Biochemist: The target is a bacterial globin, and the site mixes greasy helical side chains with acidic and basic ones. How does a nanobody cover the nonpolar part without burying charges unpaired?

The target sequence: MLTPRDLFLDSLERCAADEGFLPTFYRRFLASSREVRDKFRHTDFEQQNEMLLNSLRLVAAATAGAQRGLSELKERAKTHDRHHLNIRPQLYEFWRVAIVLTASEFDPLWSDTTEDAWNRILGTVIDHMVRHY

The starting nanobody: QVQLQESGGGLVQPGGSLRLSCAASGSISNVRGMGWYRQTPGNQRELVATILRKRTALYADSLKGRFTISRENAENTVYLQMNSLKPEDTAIYYCKYLVRVSGARRIQYWGQGTQVTVSS

Folding the sequences together gives this model.
């Protein structure tokens, strides 16, 4: 039986196999608010794509207590808090809905349980980030 | 053959409200995503809102919280509640259903469109 973490990771790898997945996500995320566009003004998106994908893999592992995942989540919370990048909690909702919508369009096996898994895993990550803002 | 039909459009004054709905003819199951797009003459269709089966929803930035998308999964019906309407919301509104993905191909259907006109 697959856990929400396993369902999320399997879906993520199916999406990432399509080169259009991350560019489509960023286009939607940047369109979601001006504040998001301002935060990403000078971003190298080729580099950002690899970093985002690797971070998602690691922080999903944190939901099962994996040490590398927990370390990655702690580092992301520190860099995104109000004293560094200052990523306001509301921006994570724009991020979450953009990536889940995009995954639904790229995952050939998308289902209700896949959507629930994405929202559960990302919700746990976002809760951590918001608590350490 | 699946056909989508929008309803609920029409003429409304600025500040008014309209509720659009879209229903499918024919047998259709497991619609992944349902959405609304709009188009003005000479421009490409633009996303208004889209919603997944578990109610994850994305809205275009330009709506500023004035529109609400919802869906009824049992009837494969999607709605768009439009409040505080402005003249710039005047457009043909289309619904779109995403049914499945197979490899690189996305199997989706578009409605025929319904006119929304916001004018005093």
């Amino acid at each position: 039986m697959l856990t929400p973490r396993d369902l999320f990771l399997d879906s993520l790898e199916r999406c990432a196999a399509d080169e259009g997945f991350l560019p489509t996500f960023y286009r939607r995320f940047l369109a979601s608010s001006r504040e998001v566009r301002d935060k990403f003004r000078h971003t190298d998106f080729e580099q950002q794509n690899e970093m985002l994908l690797n971070s998602l893999r690691l922080v999903a592992a944190a939901t099962a207590g994996a040490q590398r995942g927990l370390s990655e989540l702690k580092e992301r919370a520190k860099t995104h808090d109000r004293h560094h990048l200052n990523i306001r909690p509301q921006l994570y909702e724009f991020w979450r809905v953009a990536i889940v919508l995009t995954a639904s369009e790229f995952d050939p096996l998308w289902s209700d349980t896949t959507e629930d898994a994405w929202n559960r895993i990302l919700g746990t990550v976002i809760d951590h980030m918001v608590r350490h803002y | 053959q699946v056909q989508l039909q929008e309803s609920g459009g029409g003429l409304v004054q600025p500040g008014g409200s309209l509720r659009l709905s879209c229903a499918a003819s024919g047998s259709i199951s497991n619609v992944r995503g349902m959405g609304w797009y709009r188009q003005t003459p000479g421009n490409q269709r633009e996303l208004v809102a889209t919603i997944l089966r578990k109610r994850t929803a994305l809205y275009a930035d330009s709506l500023k919280g004035r529109f609400t998308i919802s869906r009824e999964n049992a009837e494969n019906t999607v709605y768009l509640q439009m409040n505080s309407l402005k003249p710039e919301d005047t457009a043909i509104y289309y619904c779109k259903y995403l049914v499945r993905v197979s490899g690189a191909r996305r199997i989706q259907y578009w409605g025929q469109g319904t006119q929304v006109t916001v004018s005093s």

Structural biologist: Every structure and outcome here is a model's prediction, and none is measured. Numbering runs sequentially along each chain, without an antibody scheme. Replaced residues are always the binder's, and the partners they contact are the target's. Each candidate is built on, and compared with, the best design so far, the incumbent.

Biochemist: What about tyrosine in place of Leu52, serine in place of Arg53 and isoleucine in place of Leu58?

Structural biologist: That ranks far worse, with no reliable binding mode. Both CDR2 leucines lie against target Leu101, and Arg53 pairs with Asp112. Reshaping that nonpolar contact while removing a salt bridge may be too disruptive.

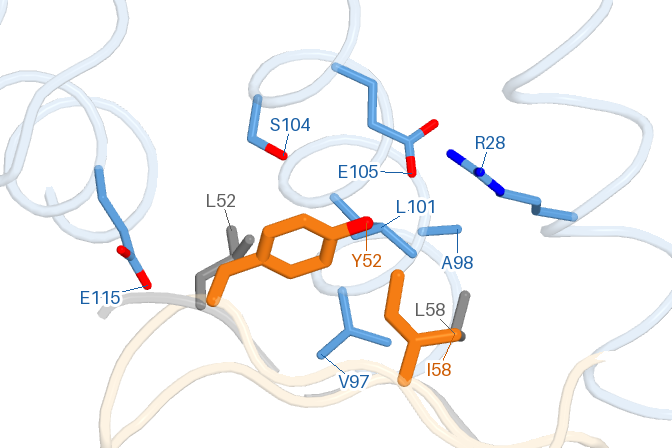
Tyr52 and Ile58 overlaid on the earlier pose near target Leu101, with old side chains gray, new ones orange and target residues blue. Here and below, any dashes link polar atoms that lie close in one sampled model; some don't hold up in repeat predictions, and the text doesn't count them.

Biochemist: Isoleucine in place of Leu52, histidine in place of Arg53, arginine in place of Lys54 and proline in place of Leu58?

Structural biologist: The modelled interface deteriorates sharply, leaving no trustworthy pose. Arginine could preserve Lys54's pairing with target Asp116, but histidine is mostly uncharged and proline may distort the strand.

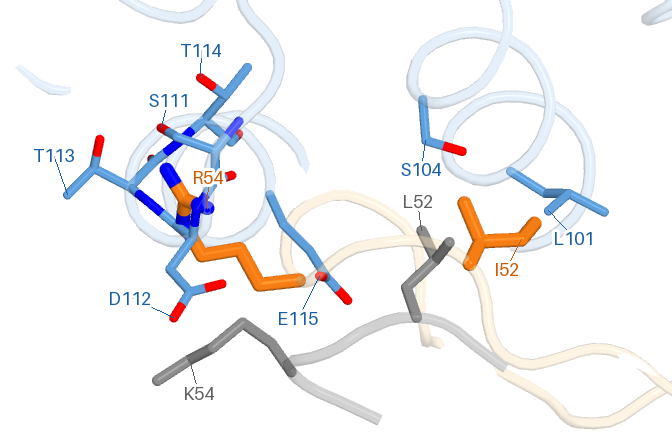
Ile52 and Arg54 overlaid on the earlier pose near target Leu101 and Glu115.

Biochemist: Tryptophan in place of Arg32, arginine in place of Lys54, arginine in place of Leu98 and leucine in place of Arg106?

Structural biologist: These are predicted to be very damaging, and placement becomes uncertain. Arg32, in CDR1, hydrogen-bonds to the target backbone at Ser104, Asp107 and Pro108, a network tryptophan is unlikely to reproduce. Leucine also cannot keep Arg106's salt bridge to Asp18.

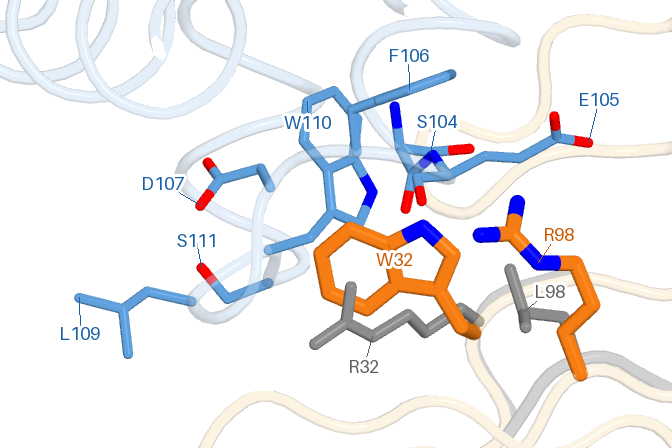
Trp32 and Arg98 overlaid on the earlier pose near target Ser104 and Glu105.

Biochemist: Phenylalanine in place of Lys54, lysine in place of Leu98 and tyrosine in place of Arg106?

Structural biologist: Far worse, without a dependable pose. The aromatics remove the charges paired with target Asp116 and Asp18, and a lysine near Glu105 apparently cannot compensate.

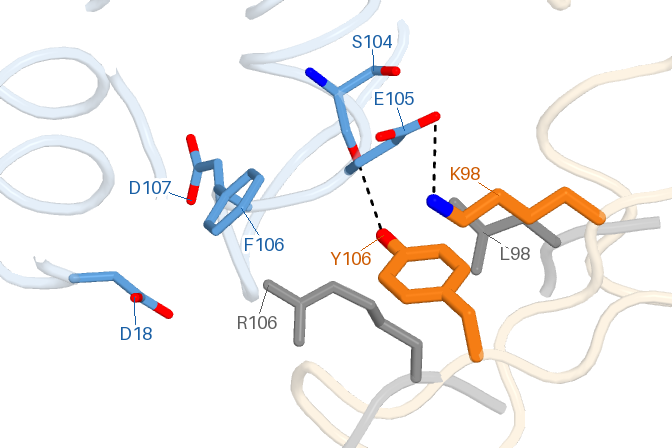
Tyr106 and Lys98 with target Asp18, Glu105 and Phe106.

Biochemist: Glycine in place of Arg32, serine in place of Lys54, aspartate in place of Thr56 and serine in place of Leu58?

Structural biologist: This ranks far worse and has no convincing placement. Arg32's hydrogen bonds and Leu58's nonpolar bulk go together. Thr56 hydrogen-bonds to target Glu115, which would probably repel an aspartate.

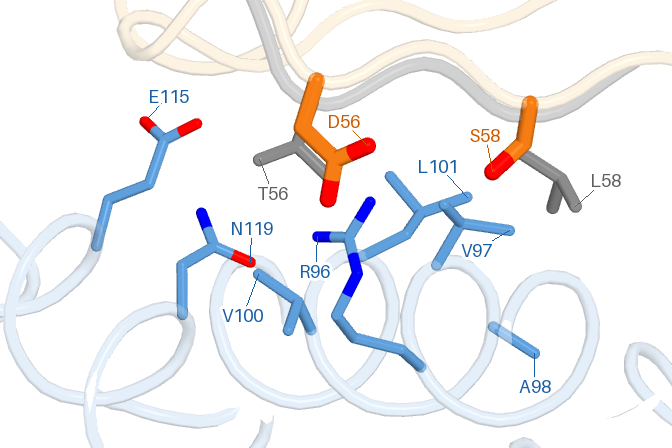
Asp56 and Ser58 overlaid on the earlier pose near target Val97, Leu101 and Glu115.

Biochemist: Valine in place of Gly33, leucine in place of Thr56, valine in place of Leu98 and glutamate in place of Gln108?

Structural biologist: The modelled interface improves greatly, making this the incumbent. The pose shifts, and Val33 rests on target Leu101 and Glu105, where glycine had no steady contact. Leu56 gives up threonine's hydrogen bonds to Glu115 and Asn119 but lies against Val100 and Glu115. Val98 keeps the contact with Glu105, and Glu108 finds no lasting partner. Better burial of the nonpolar helix face is a plausible reason, though no replacement is isolated.

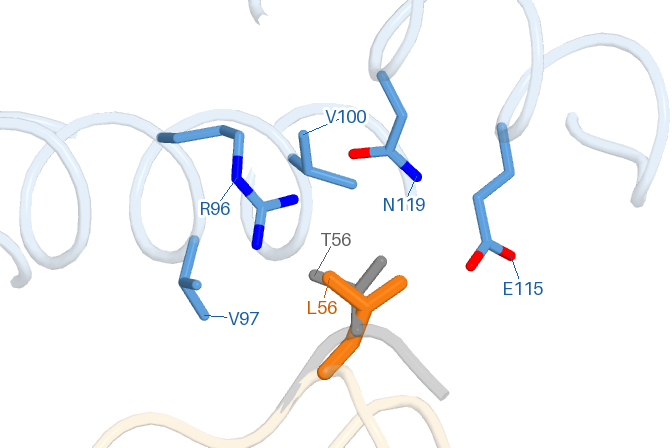
Leucine in place of Thr56, beside target Val97, Val100 and Glu115.

Biochemist: Tryptophan in place of Thr50, phenylalanine in place of Leu58, phenylalanine in place of Arg100 and lysine in place of Arg106?

Structural biologist: The set is predicted to be very damaging, with no settled pose. Leu58 now nestles among target Phe94, Val97, Ala98 and Leu101, so added rings may crowd that region. Phenylalanine also forfeits the hydrogen bond from Arg100, in CDR3, to Glu105's backbone.

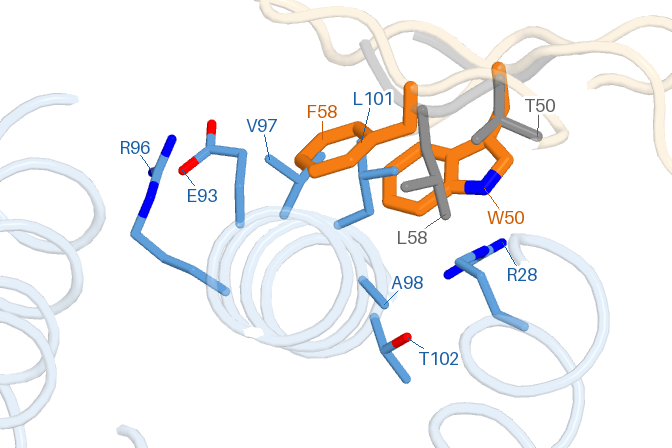
Phe58 and Trp50 overlaid on the earlier pose near target Arg28, Val97 and Leu101.

Biochemist: Glycine in place of Val33, serine in place of Thr50, phenylalanine in place of Leu52 and glutamine in place of Arg100?

Structural biologist: It ranks far worse, and the model cannot place it reliably. Glycine gives back valine's cover over target Leu101, while glutamine lacks arginine's reach and charge near Glu105. Either could matter.

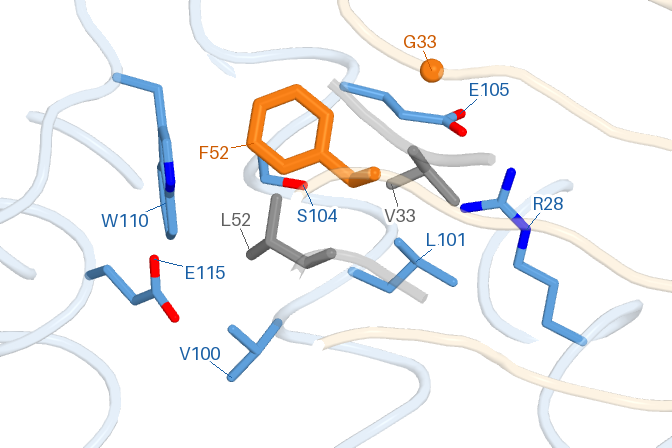
Phe52 and Gly33 with target Leu101, Ser104 and Glu105.

Biochemist: Isoleucine in place of Val33, phenylalanine in place of Leu56, valine in place of Ala57 and serine in place of Arg100?

Structural biologist: The modelled interface deteriorates badly, with no credible pose. Three side chains grow beside target Val97, Val100 and Leu101, where room may be limited, and Arg100's contacts are surrendered again.

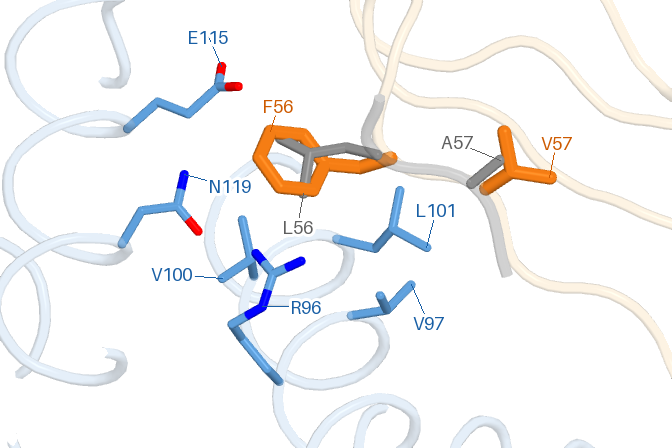
Phe56 and Val57 with target Val97, Val100 and Leu101.

Biochemist: Phenylalanine in place of Ser29, lysine in place of Arg53 and serine in place of Lys54?

Structural biologist: That ranks worse. In the incumbent Arg53 forms a salt bridge with target Glu115, but lysine makes no steady contact. Ser54 hydrogen-bonds to Glu115 instead, and position 29 stays out of the interface. Neighbouring contacts are both gained and lost, so the cause is unclear.

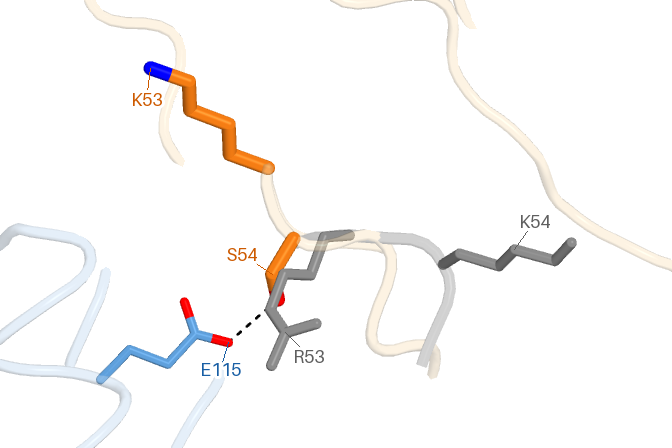
Lys53 and Ser54 near target Glu115, with the old binder overlaid on the new pose.

Biochemist: Tyrosine in place of Thr50, lysine in place of Arg53, asparagine in place of Tyr59 and tryptophan in place of Arg100?

Structural biologist: Very damaging, by prediction, and the pose is unresolved. Thr50 only grazes target Arg28 and Leu101, yet that need not mean a ring fits. Tryptophan is also an unlikely substitute for Arg100 at Glu105's backbone.

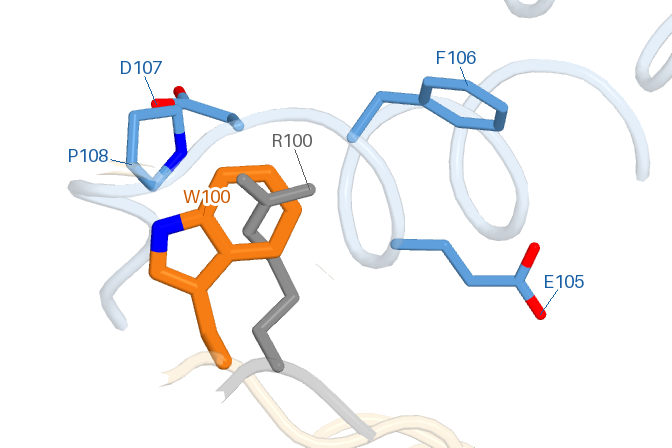
Tryptophan in place of Arg100, near target Glu105 and Pro108.

Biochemist: Serine in place of Leu52, serine in place of Lys54 and leucine in place of Ala104?

Structural biologist: This is predicted to be advantageous and becomes the incumbent. Ser52 only brushes target Leu101 and Ser104, where leucine sat firmly, while the binder's Thr50 and Leu56 close onto Leu101. Perhaps the smaller residue lets its neighbours settle. Ser54 hydrogen-bonds to Glu115, Arg53 loses its salt bridge, and Leu104 skims Pro108. Since Ser54 also appears in losing candidates, its bond alone guarantees nothing.

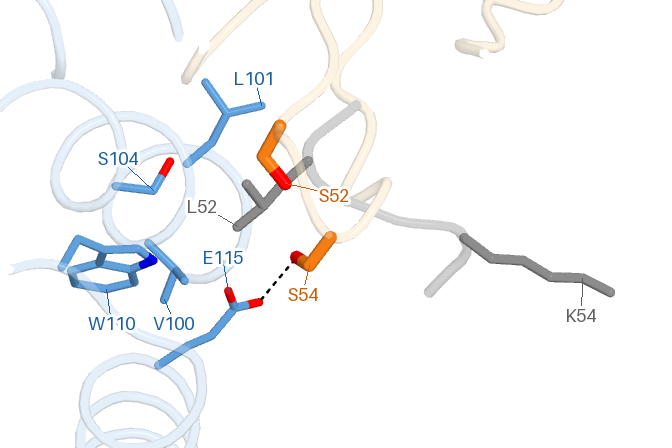
Ser52 and Ser54 with target Leu101, Ser104 and Glu115.

Biochemist: Isoleucine in place of Ser52, serine in place of Ala57, isoleucine in place of Arg100 and serine in place of Gly103?

Structural biologist: It ranks far worse. Ile52 presses more closely on target Leu101 and Ser104, but the binder's Val33 loses Leu101, and the serines contribute little. Ile100 lacks both arginine's hydrogen bond to Glu105 and its contact with Pro108, losses that probably outweigh the local gain.

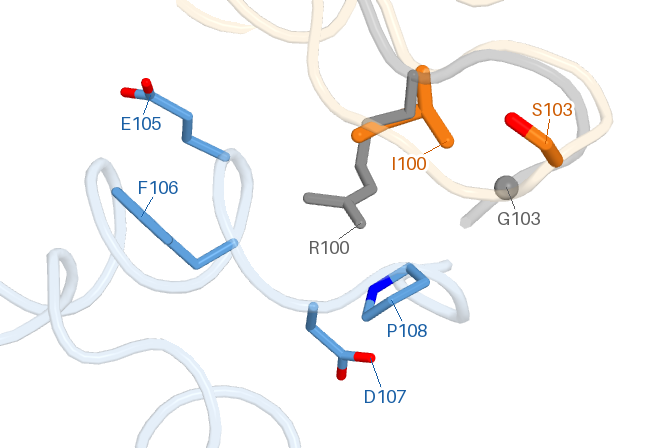
Ile100 and Ser103 near target Glu105 and Pro108.

Biochemist: Proline in place of Ser52, asparagine in place of Leu56 and glycine in place of Val98?

Structural biologist: The modelled interface deteriorates severely, and no firm pose emerges. Leu56 covers target Val97, Val100 and Leu101, a poor setting for a polar amide. Glycine removes the side chain touching Glu105, and proline may strain CDR2.

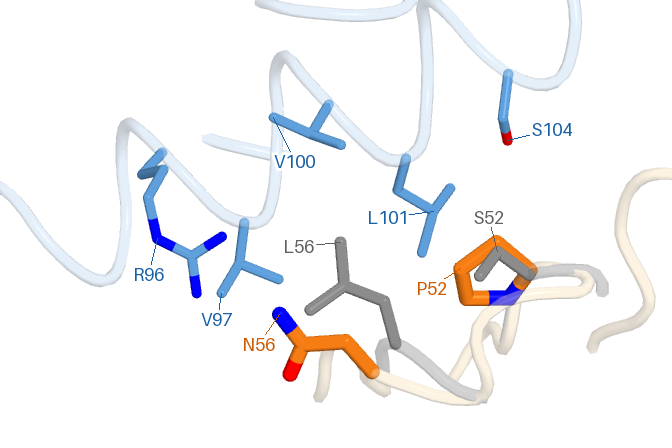
Asn56 and Pro52 overlaid on the earlier pose near target Val97, Val100 and Leu101.

Biochemist: Threonine in place of Val33, glycine in place of Ser52 and proline in place of Ala57?

Structural biologist: Far worse, with its position on the target in doubt. Threonine resembles valine in shape but would bring a hydroxyl against target Leu101. Glycine and proline may also alter the CDR2 backbone.

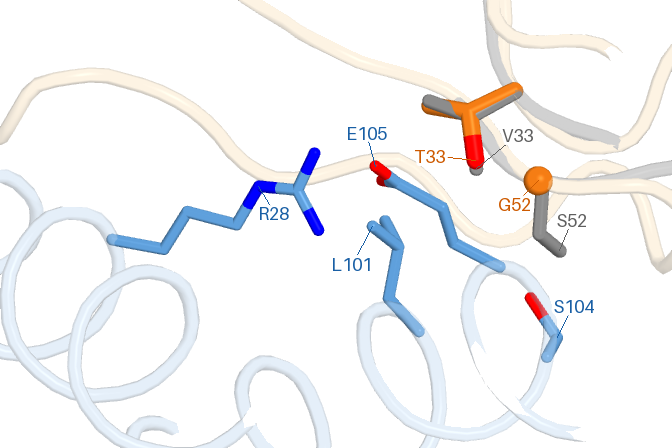
Thr33 and Gly52 overlaid on the earlier pose near target Leu101 and Glu105.

Biochemist: Asparagine in place of Arg32, valine in place of Leu56 and phenylalanine in place of Leu104?

Structural biologist: Together they are predicted to be damaging. Asn32 keeps the hydrogen bond to target Ser104's backbone but misses Asp107 and Pro108, and Val56 scarcely reaches the nonpolar patch. Phe104 does settle on Pro108, but seemingly cannot offset two shortened side chains.

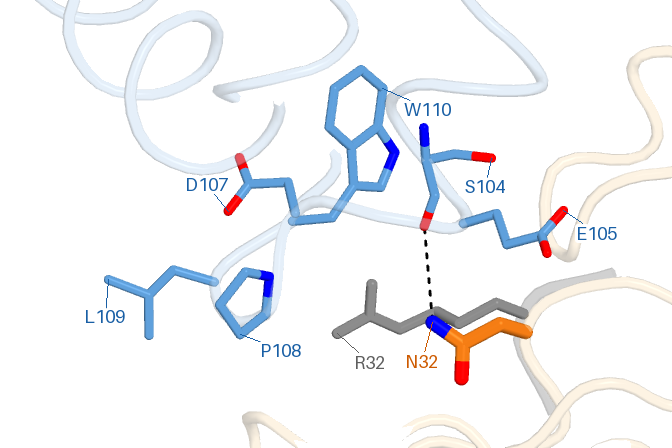
Asparagine in place of Arg32, near target Ser104, Asp107 and Pro108.

Biochemist: Tyrosine in place of Leu58, asparagine in place of Tyr59 and glycine in place of Arg100?

Structural biologist: The candidate ranks far worse and adopts a different pose. Leu58 sits against target Arg28, Ser32, Val97 and Ala98, whereas Tyr58 ends up on Arg14, Pro108 and Leu109. Asn59 has no stable partner and Gly100 hardly meets Glu105, suggesting that anchors in both loops are lost.

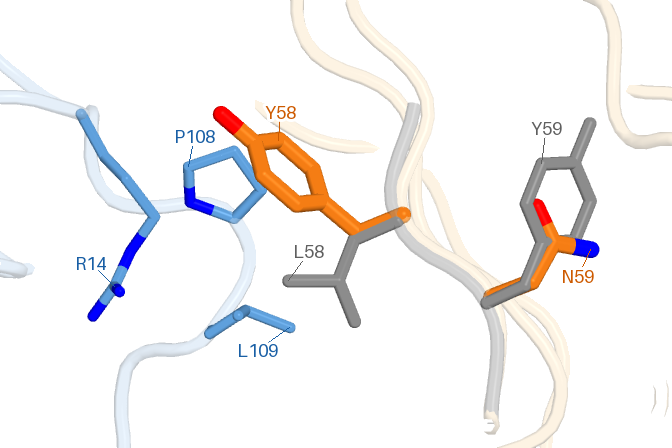
Tyr58 and Asn59 with target Arg14, Pro108 and Leu109, the old binder overlaid on the new pose.

Biochemist: Phenylalanine in place of Ile51, leucine in place of Ser52 and lysine in place of Arg53?

Structural biologist: The modelled interface deteriorates. Lys53 gains a salt bridge to target Glu115, but Phe51 and Leu52 touch Leu101 as lightly as their predecessors, and the binder's Leu56 loses it. That loss may matter, although gains elsewhere leave the explanation uncertain.

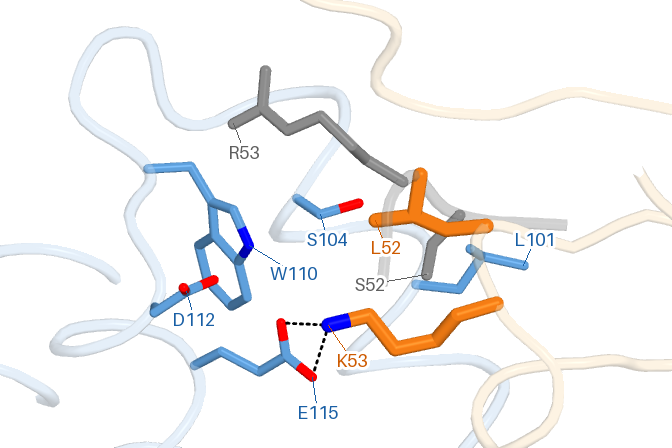
Leu52 and Lys53 with target Leu101, Ser104 and Glu115.

Biochemist: Which design is best overall, and what does this target want?

Structural biologist: The incumbent, carrying Val33, Ser52, Ser54, Leu56, Val98, Leu104 and Glu108, ranks far better than the start and has a confidently predicted interface.

Its sequence: QVQLQESGGGLVQPGGSLRLSCAASGSISNVRVMGWYRQTPGNQRELVATISRSRLALYADSLKGRFTISRENAENTVYLQMNSLKPEDTAIYYCKYVVRVSGLRRIEYWGQGTQVTVSS

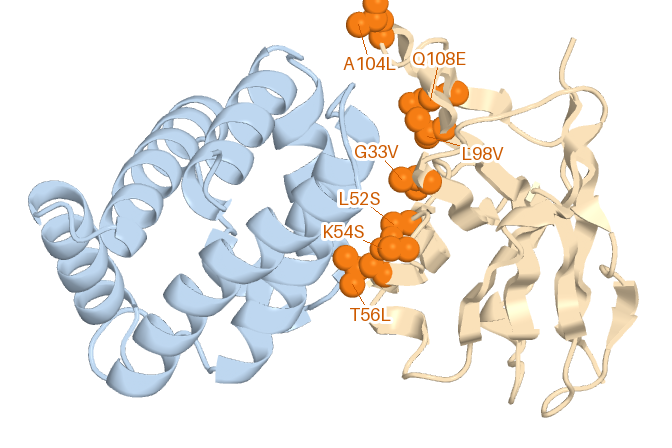
The final complex, target pale blue and binder pale orange, with side chains that differ from the start as orange spheres.

Structural biologist: The predictions favor moderate-sized aliphatic side chains over the target's helix face: binder Val33 on Leu101, Leu56 across Val97, Val100 and Leu101, and Leu58 against Val97 and Ala98. Nearby they favor small residues, with Thr50 touching Leu101, serine at 52, and Ser54 hydrogen-bonding to Glu115.

At the helix end and adjoining loop they favor arginines. Binder Arg32 bonds to the target backbone at Ser104, Asp107 and Pro108, Arg100 bonds to Glu105's backbone, and Arg106 pairs with Glu105's charge. On the other flank, framework Asp61 pairs with target Arg37. Binder Glu108 lies near the like-charged Glu105, so it is no feature to copy on trust.

The predictions argue against replacing those arginines, introducing aromatics or prolines into CDR2, and putting polar groups at binder positions 33, 56 or 58. Every candidate changes several residues, so these are patterns across combinations, with no single replacement tested alone.